# A nanobody against a bacterial histidine phosphatase family protein

A tryptophan on a helix is the landmark of this site on the target, a bacterial histidine phosphatase family protein. Binding effects here are only predictions, drawn from structures that are themselves computed.

Target sequence: MKRLILMRHAKSSWRDVSLSDFQRPLNKRGMRDAPEMGRRLHRRRLIPDRILSSSAERAWSTALLVAVETGFPVERIETRERLYLASGKTLLEAVQGTDEGCDTLLLVAHNPGITELSNRLGDARTDNLPTAAQHAIDLPVEHWREVATEMGKTLFLDWPKNDPGL

Starting nanobody: QVQLQESGGGLVQAGGSLRLSCAGSGRISSRFLMAWFRQAPGKEREFVSSIFIDNGVPVYRDSVKGRFTIARDNAANAVYLQMNSLKPEDTAVYYCAATRGGSSKFYWGQGTQVTVSS

The two are predicted to dock like this:
């Protein structure tokens, strides 16, 4: 049994027009929401064994803030440039390539690919994962390379304005 | 390569204050995050606070919010951690760290001891 937590980065800013899209930071809402979503993971006792993030500023910052609140060592966050605006297929390939010592993976990335993957893997569907949303999925596989579409069971689908009663 | 040097540690009584400094050298760009970590004896290193160099937005672990303040001096390639209302549980070696946003690599200082006595 493997567990996957898919997370869309928290809300970002367009305030500084000199920055590229890759460099856009979180805005004030994102800086508030990402730690809250990390605290919710902690309250659920869902501490990831690995955190994999797009290397874009907003995704990396989201991953960092979640790591702080869950106690995950922030220096162990892994980033990959190929996850920047990656398709659902590319995200799935990253999941399938996860080290076998990992039981719980947190993947932080972007729409539309993260929503596409979320809908393909879990049994809960949404038209759009909002910023900072988390979809936790149990995958009935022994190895990450065996992960395929439509096999997962949703543990929860959560987002900042949702009230999960935690 | 980035090199970091902490200073300002010492012995202080509970309720007291200390100000830590971290001077950076090497290629530190606006995309860097600078941070403070701490490690108490027998415990894992833990995050304390960070600041994004480009926008100055601070992050704090919950246990230090309201007591610690991180600040930057971009001209000096430096960050500071003002630690007020210190408690015995704040006793640790404090490490300055830096990373470029989106990177997996952290650069670490050698640490400065902070000891808070009752």
């Amino acid at each position: 049994m493997k567990r996957l937590i898919l997370m869309r980065h928290a809300k970002s800013s367009w305030r500084d027009v000199s920055l590229s899209d890759f460099q856009r930071p979180l805005n004030k809402r994102g800086m508030r929401d990402a730690p809250e979503m990390g605290r919710r993971l902690h309250r659920r006792r869902l501490i990831p064994d690995r955190i994999l993030s797009s290397s874009a500023e907003r995704a990396w910052s989201t991953a960092l803030l979640v790591a702080v609140e869950t106690g995950f060592p922030v220096e162990r966050i892994e980033t990959r440039e190929r996850l920047y605006l990656a398709s659902g297929k590319t995200l799935l390939e990253a999941v399938q390539g996860t080290d076998e010592g990992c039981d719980t993976l947190l993947l932080v990335a972007h729409n539309p690919g993260i929503t596409e993957l979320s809908n393909r893997l879990g049994d809960a569907r949404t038209d759009n994962l909002p910023t900072a949303a988390q979809h936790a999925i149990d995958l009935p596989v022994e190895h990450w390379r065996e992960v395929a579409t439509e096999m997962g069971k949703t543990l929860f689908l959560d987002w900042p304005k949702n009230d999960p009663g935690l | 390569q980035v090199q970091l040097q902490e200073s300002g540690g010492g012995l202080v009584q509970a309720g007291g204050s200390l100000r830590l400094s971290c001077a950076g050298s090497g290629r530190i760009s606006s995309r860097f995050l600078m941070a403070w970590f701490r490690q108490a004896p027998g415990k894992e290193r833990e995050f304390v606070s960070s600041i994004f160099i480009d926008n100055g937005v601070p992050v704090y672990r919950d246990s230090v919010k309201g007591r610690f303040t991180i600040a930057r001096d971009n001209a000096a390639n430096a960050v500071y951690l003002q630690m007020n209302s210190l408690k015995p549980e704040d006793t640790a070696v404090y490490y300055c760290a830096a990373t470029r946003g989106g990177s997996s690599k952290f650069y670490w200082g050698q640490g400065t001891q902070v000891t808070v006595s009752s």

Numbering is sequential along each chain, with no antibody scheme. Each trial mutates the binder, starting from the best design so far, and is compared with that design.

## The target's Trp60 and its surroundings

Trial 1. Binder Arg31 rests on target Gln23, and binder Leu33 on target Trp60 and Leu64, both from CDR1. What do Arg31→Gln and Leu33→Ile do?

Result: Predicted binding is reduced. Both new residues keep the old partners, so the contacts leave the loss unexplained.

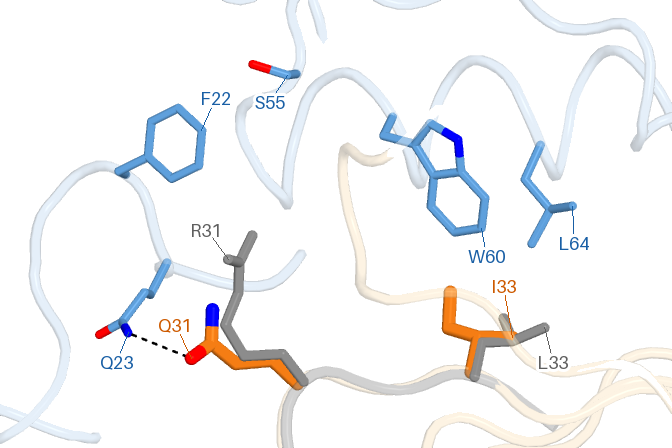
Arg31→Gln and Leu33→Ile near target Gln23, Trp60 and Leu64, with old side chains gray, new ones orange and target residues blue. These views use one predicted model apiece and draw its polar contacts as dashes; a bond that most other predictions lack is treated as absent in the text.

Trial 2. In CDR3, binder Gly102 makes a backbone hydrogen bond to target Thr79. How does Gly102→Trp fare?

Result: The variant is inferior by the score. Trp102 keeps the bond and adds packing on target Phe22 and Ser55, but the loop may need glycine's flexibility.

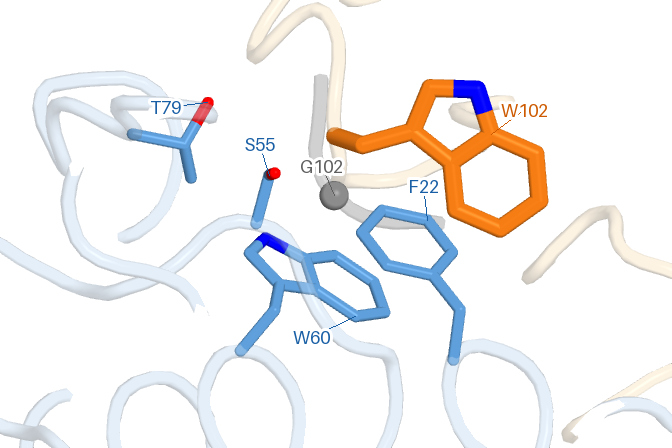
Gly102→Trp with target Phe22, Ser55 and Thr79.

Trial 3. Binder Val59 in CDR2 packs against target Leu65, while binder Ser104 hydrogen-bonds to target Thr79. What follows from Val59→Arg and Ser104→Ala?

Result: By the model, this variant is far less likely to bind. It finds no reliable pose. A charge on a hydrophobic surface, the lost hydroxyl, or both could be responsible.

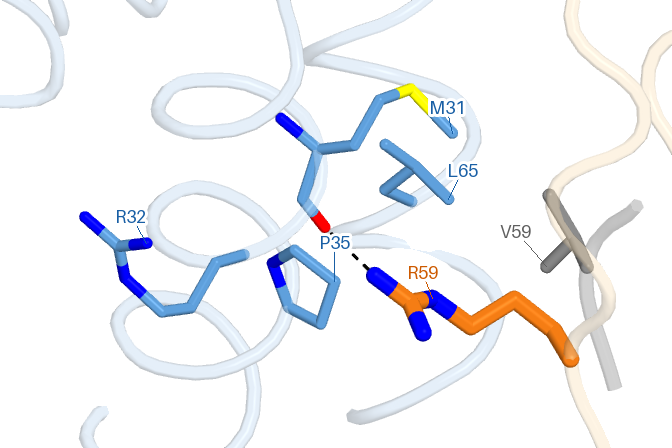
Val59→Arg with target Met31, Arg32 and Leu65.

Trial 4. Binder Phe106 in CDR3 lies against target Val74 and Glu75. What is the effect of Phe106→His?

Result: Predicted binding is greatly reduced, and the binder's placement becomes uncertain. Histidine is probably too polar to cover Val74 well.

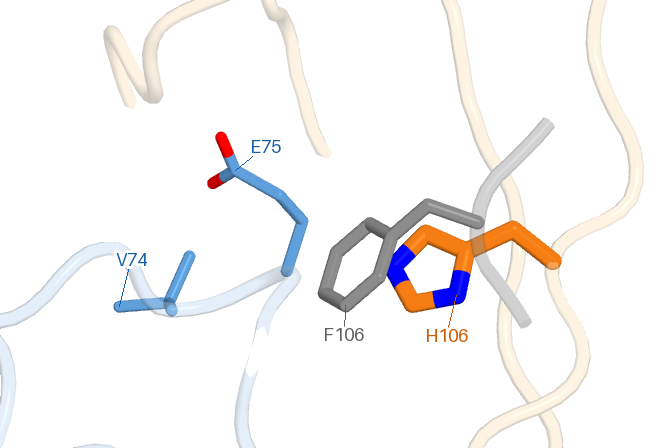
Phe106→His with target Val74 and Glu75.

Trial 5. Binder Leu33 touches target Trp60 and Leu64, and binder Phe106 touches target Val74 and Glu75. What about Leu33→Phe with Phe106→Glu?

Result: The variant is far inferior by the score and has no dependable pose. Glu106 may be repelled by target Glu75, and Phe33 may crowd the helix.

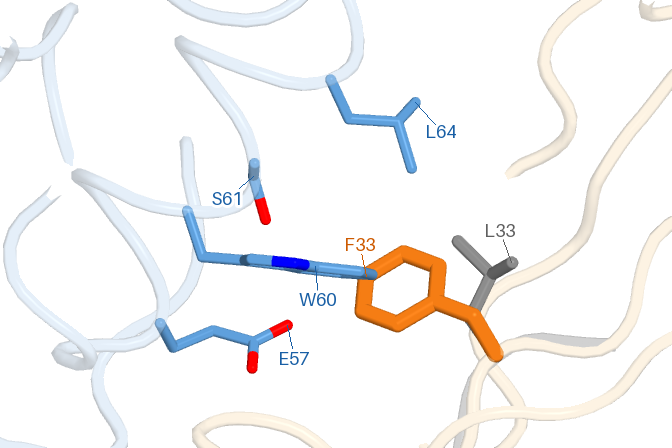
Leu33→Phe overlaid on the earlier pose, with target Trp60 and Leu64.

## The patch around the target's Phe22

Trial 6. Binder Arg31 contacts target Gln23, while binder Gly101 in CDR3 only grazes target Glu57 and Trp60. What do Arg31→Leu and Gly101→Leu bring?

Result: The variant is predicted to bind more tightly and becomes the best design so far. Leu31 makes no lasting contact, whereas Leu101 packs on target Phe22, Gln23 and Glu57. Filling this space plausibly outweighs the loss of binder Gly102's hydrogen bond, though neither mutation is tested alone.

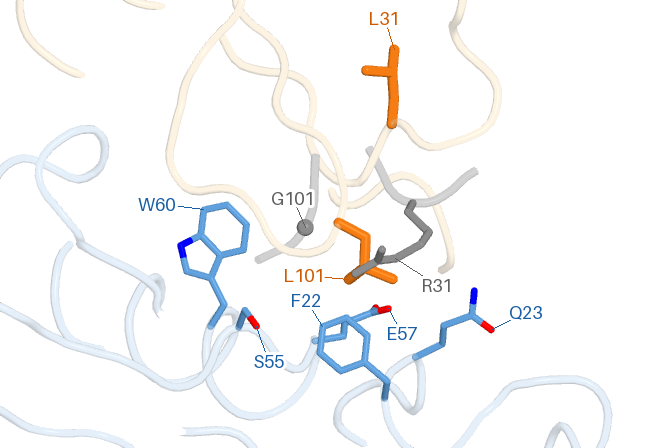
Gly101→Leu and Arg31→Leu with target Phe22, Gln23 and Glu57.

Trial 7. Binder Leu101 sits on target Phe22, Gln23 and Glu57, and binder Ser103 brushes target Thr79. How do Leu101→Trp and Ser103→Gln compare?

Result: The model rates this variant less likely to bind. Trp101 retains only Phe22, and Gln103 still just brushes Thr79. The rigid ring may fit less well than leucine.

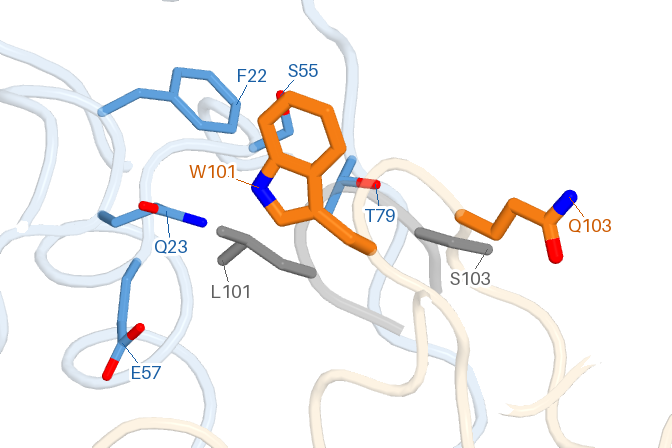
Leu101→Trp and Ser103→Gln with target Phe22, Gln23 and Thr79.

Trial 8. In CDR3, Thr99 skims target Trp60, Leu101 covers the target's Phe22 patch, and Phe106 meets target Val74 and Glu75. What happens with Thr99→Asp, Leu101→Tyr and Phe106→Tyr?

Result: Predicted binding falls sharply, with no trustworthy pose. Each mutation adds polarity that may be costly to bury, but their effects cannot be separated.

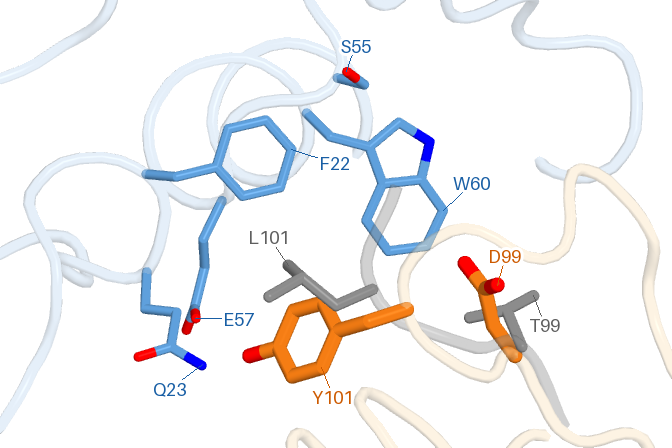
Leu101→Tyr and Thr99→Asp overlaid on the earlier pose, with target Phe22, Glu57 and Trp60.

## From the target's Glu57 to its Glu75

Trial 9. Binder Phe32 in CDR1 leans on target Glu57 and Trp60. What does Phe32→Met do?

Result: The variant is superior by the score and is carried forward. Met32 has the same partners, so the contacts do not account for the gain. Its flexible chain may settle more easily.

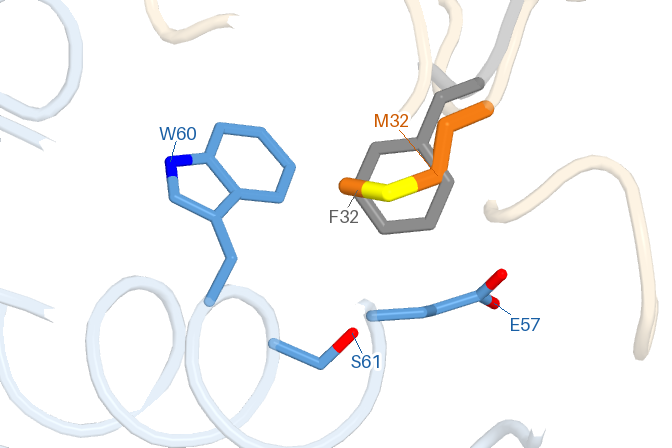
Phe32→Met with target Glu57, Trp60 and Ser61.

Trial 10. Binder Ser50 in CDR2 hardly reaches target Leu64, and binder Phe106 packs on target Val74 and Glu75. How do Ser50→Arg and Phe106→Leu fare?

Result: Binding is predicted to be much weaker, and no convincing pose emerges. Arginine may not fit beside Leu64, or leucine may be a poor substitute for the ring.

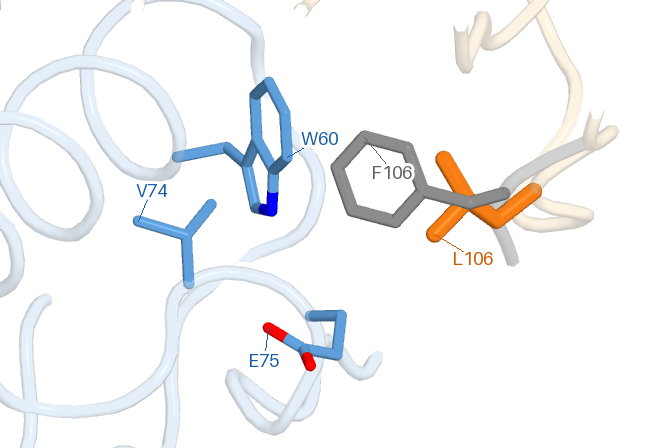
Phe106→Leu overlaid on the earlier pose, with target Val74 and Glu75.

Trial 11. Binder Met32 touches target Glu57 and Trp60, binder Asp54 in CDR2 sits near the like-charged Glu57, and binder Phe106 touches target Val74 and Glu75. What comes of Met32→Phe, Asp54→Ser and Phe106→Trp?

Result: Predicted binding is improved, making this the best design so far. Ser54 hydrogen-bonds to target Glu57, the restored Phe32 also reaches target Ser61, and Trp106 keeps its predecessor's partners. Trading repulsion for a hydrogen bond is a plausible reason, but no mutation is isolated.

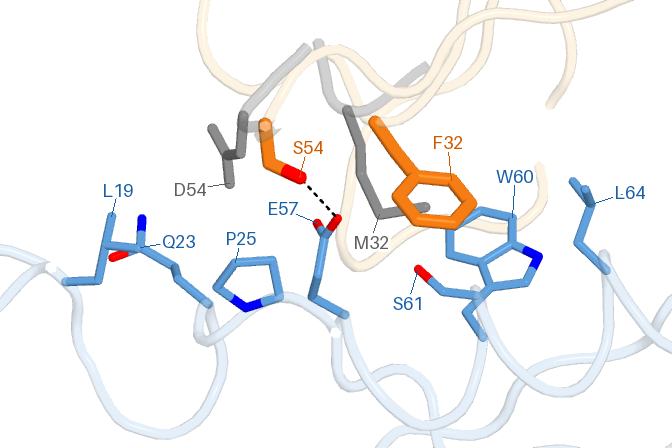
Met32→Phe and Asp54→Ser with target Glu57, Trp60 and Ser61.

Trial 12. Binder Lys105 in CDR3 has no persistent contact with the target. What is the effect of Lys105→Thr?

Result: Predicted binding is essentially unchanged, and Lys105 stays. Thr105 also remains clear of the target, which probably explains why.

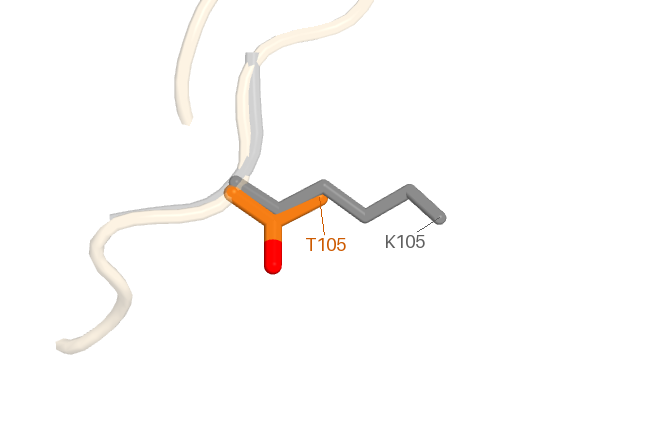
Lys105→Thr, with no target residue near enough to draw.

Trial 13. Binder Ser30 has no regular partner, binder Val57 packs on target Met31, and binder Trp106 on target Val74 and Glu75. What do Ser30→Asn, Val57→Ala and Trp106→Phe do?

Result: The variant is about level by the score and is not kept. Asn30 grazes target Gln23, Ala57 still reaches Met31, and Phe106 retains Glu75. Either ring seems workable at 106, although a new hydrogen bond from binder Asn55 to the backbone of target Leu26 could mask a loss.

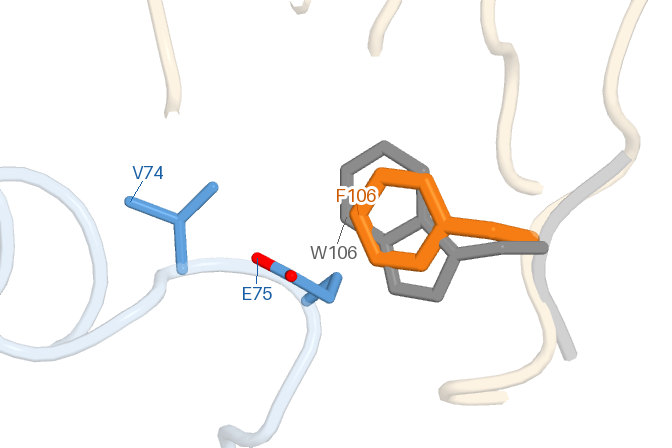
Trp106→Phe with target Val74 and Glu75.

Trial 14. Binder Leu101 contacts target Phe22, Gln23 and Glu57, and binder Trp106 contacts target Val74 and Glu75. What about Leu101→Ser with Trp106→Phe?

Result: The variant is predicted to bind more weakly. Phe106 holds the same partners, but Ser101 only skims Phe22. Since trial 13 tolerates Phe106, lost packing at 101 is the likelier cause.

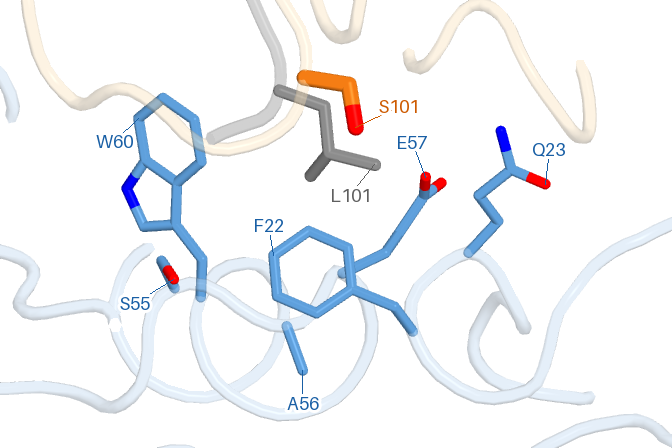
Leu101→Ser with target Phe22, Gln23 and Glu57.

## The helix face around the target's Ser61

Trial 15. Binder Phe32 covers target Glu57, Trp60 and Ser61, binder Leu33 meets target Leu64, and binder Leu101 fills the Phe22 patch. How do Phe32→His, Leu33→Glu and Leu101→Gly fare?

Result: By the model, binding is far less likely. His32 hydrogen-bonds to target Glu57 and Glu33 to target Trp60, while Gly101 loses steady contact. The new bonds apparently cannot repay the lost hydrophobic packing and a charge placed against Leu64.

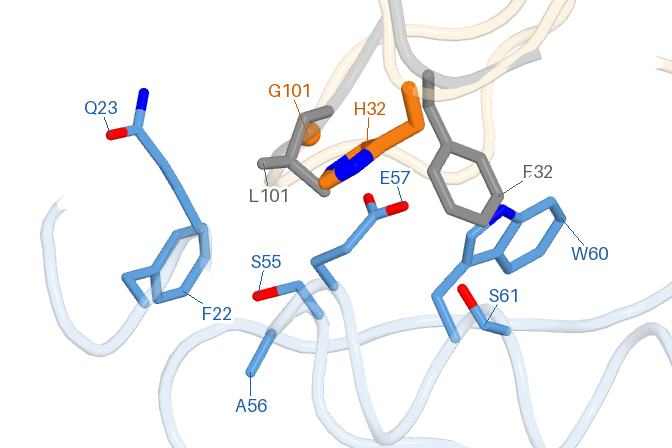
Phe32→His and Leu101→Gly with target Phe22, Glu57 and Trp60.

Trial 16. Binder Phe52 in CDR2 spans target Met31, Ser61, Leu64 and Leu65. What does Phe52→Val do?

Result: Predicted binding is reduced. Val52 makes no lasting contact, and binder Leu33 comes away from target Leu64. Valine seems too short for this surface.

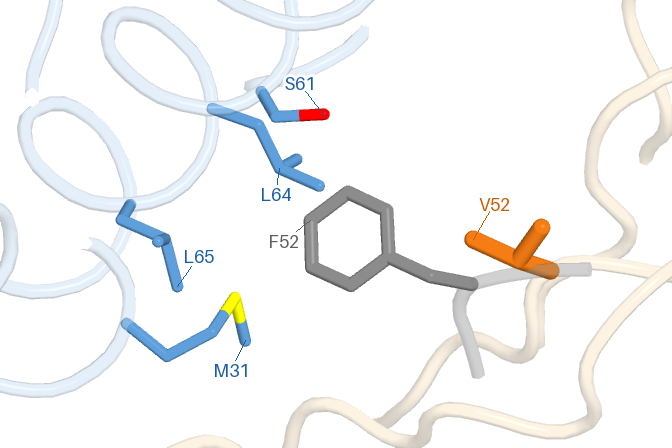
Phe52→Val with target Met31, Ser61, Leu64 and Leu65.

Trial 17. Binder Phe52 spans that same surface, binder Leu101 occupies the Phe22 patch, and binder Ser103 brushes target Trp60 and Thr79. What follows from Phe52→Tyr, Leu101→Trp and Ser103→Tyr?

Result: The variant is far inferior by the score. Tyr52 hydrogen-bonds to target Ser61 but leaves Leu64 and Leu65, and binder Ser54 loses its bond to target Glu57. Trp101 keeps leucine's partners, and Tyr103 stays marginal. Disturbed CDR2 packing may contribute, though the blame cannot be assigned.

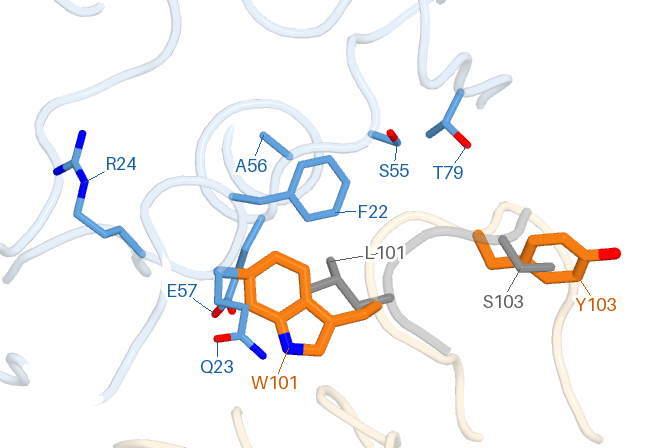
Leu101→Trp and Ser103→Tyr with target Phe22, Gln23, Glu57 and Thr79.

## The whole interface

The best design overall comes from trial 11 and carries Arg31→Leu, Asp54→Ser, Gly101→Leu and Phe106→Trp. It is far superior to the start by the score, and its interface is modeled with confidence.

Final nanobody: QVQLQESGGGLVQAGGSLRLSCAGSGRISSLFLMAWFRQAPGKEREFVSSIFISNGVPVYRDSVKGRFTIARDNAANAVYLQMNSLKPEDTAVYYCAATRLGSSKWYWGQGTQVTVSS

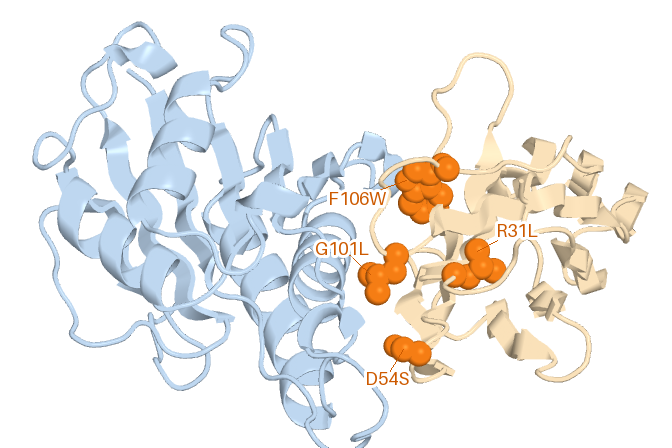
The final complex, with the target pale blue, the binder pale orange and side chains that differ from the start as orange spheres.

The predictions favor hydrophobic cover for the target's helix face: binder Phe52 over Met31, Ser61, Leu64 and Leu65, flanked by binder Leu33 and Val59, with Phe or Met at binder position 32 against target Trp60. They also favor binder Leu101 on target Phe22, Phe or Trp at binder position 106 by target Val74, and a neutral hydrogen-bonding residue such as binder Ser54 beside target Glu57. In the framework, Phe37 and Phe47 add packing, and Arg45 forms a salt bridge with target Glu75.

The modeled outcomes argue against histidine at binder position 106, valine at 52 and tryptophan at 102. Less directly, since these changes come in combinations, they discourage small residues or large rings at 101, and new charges against the target's hydrophobic surfaces.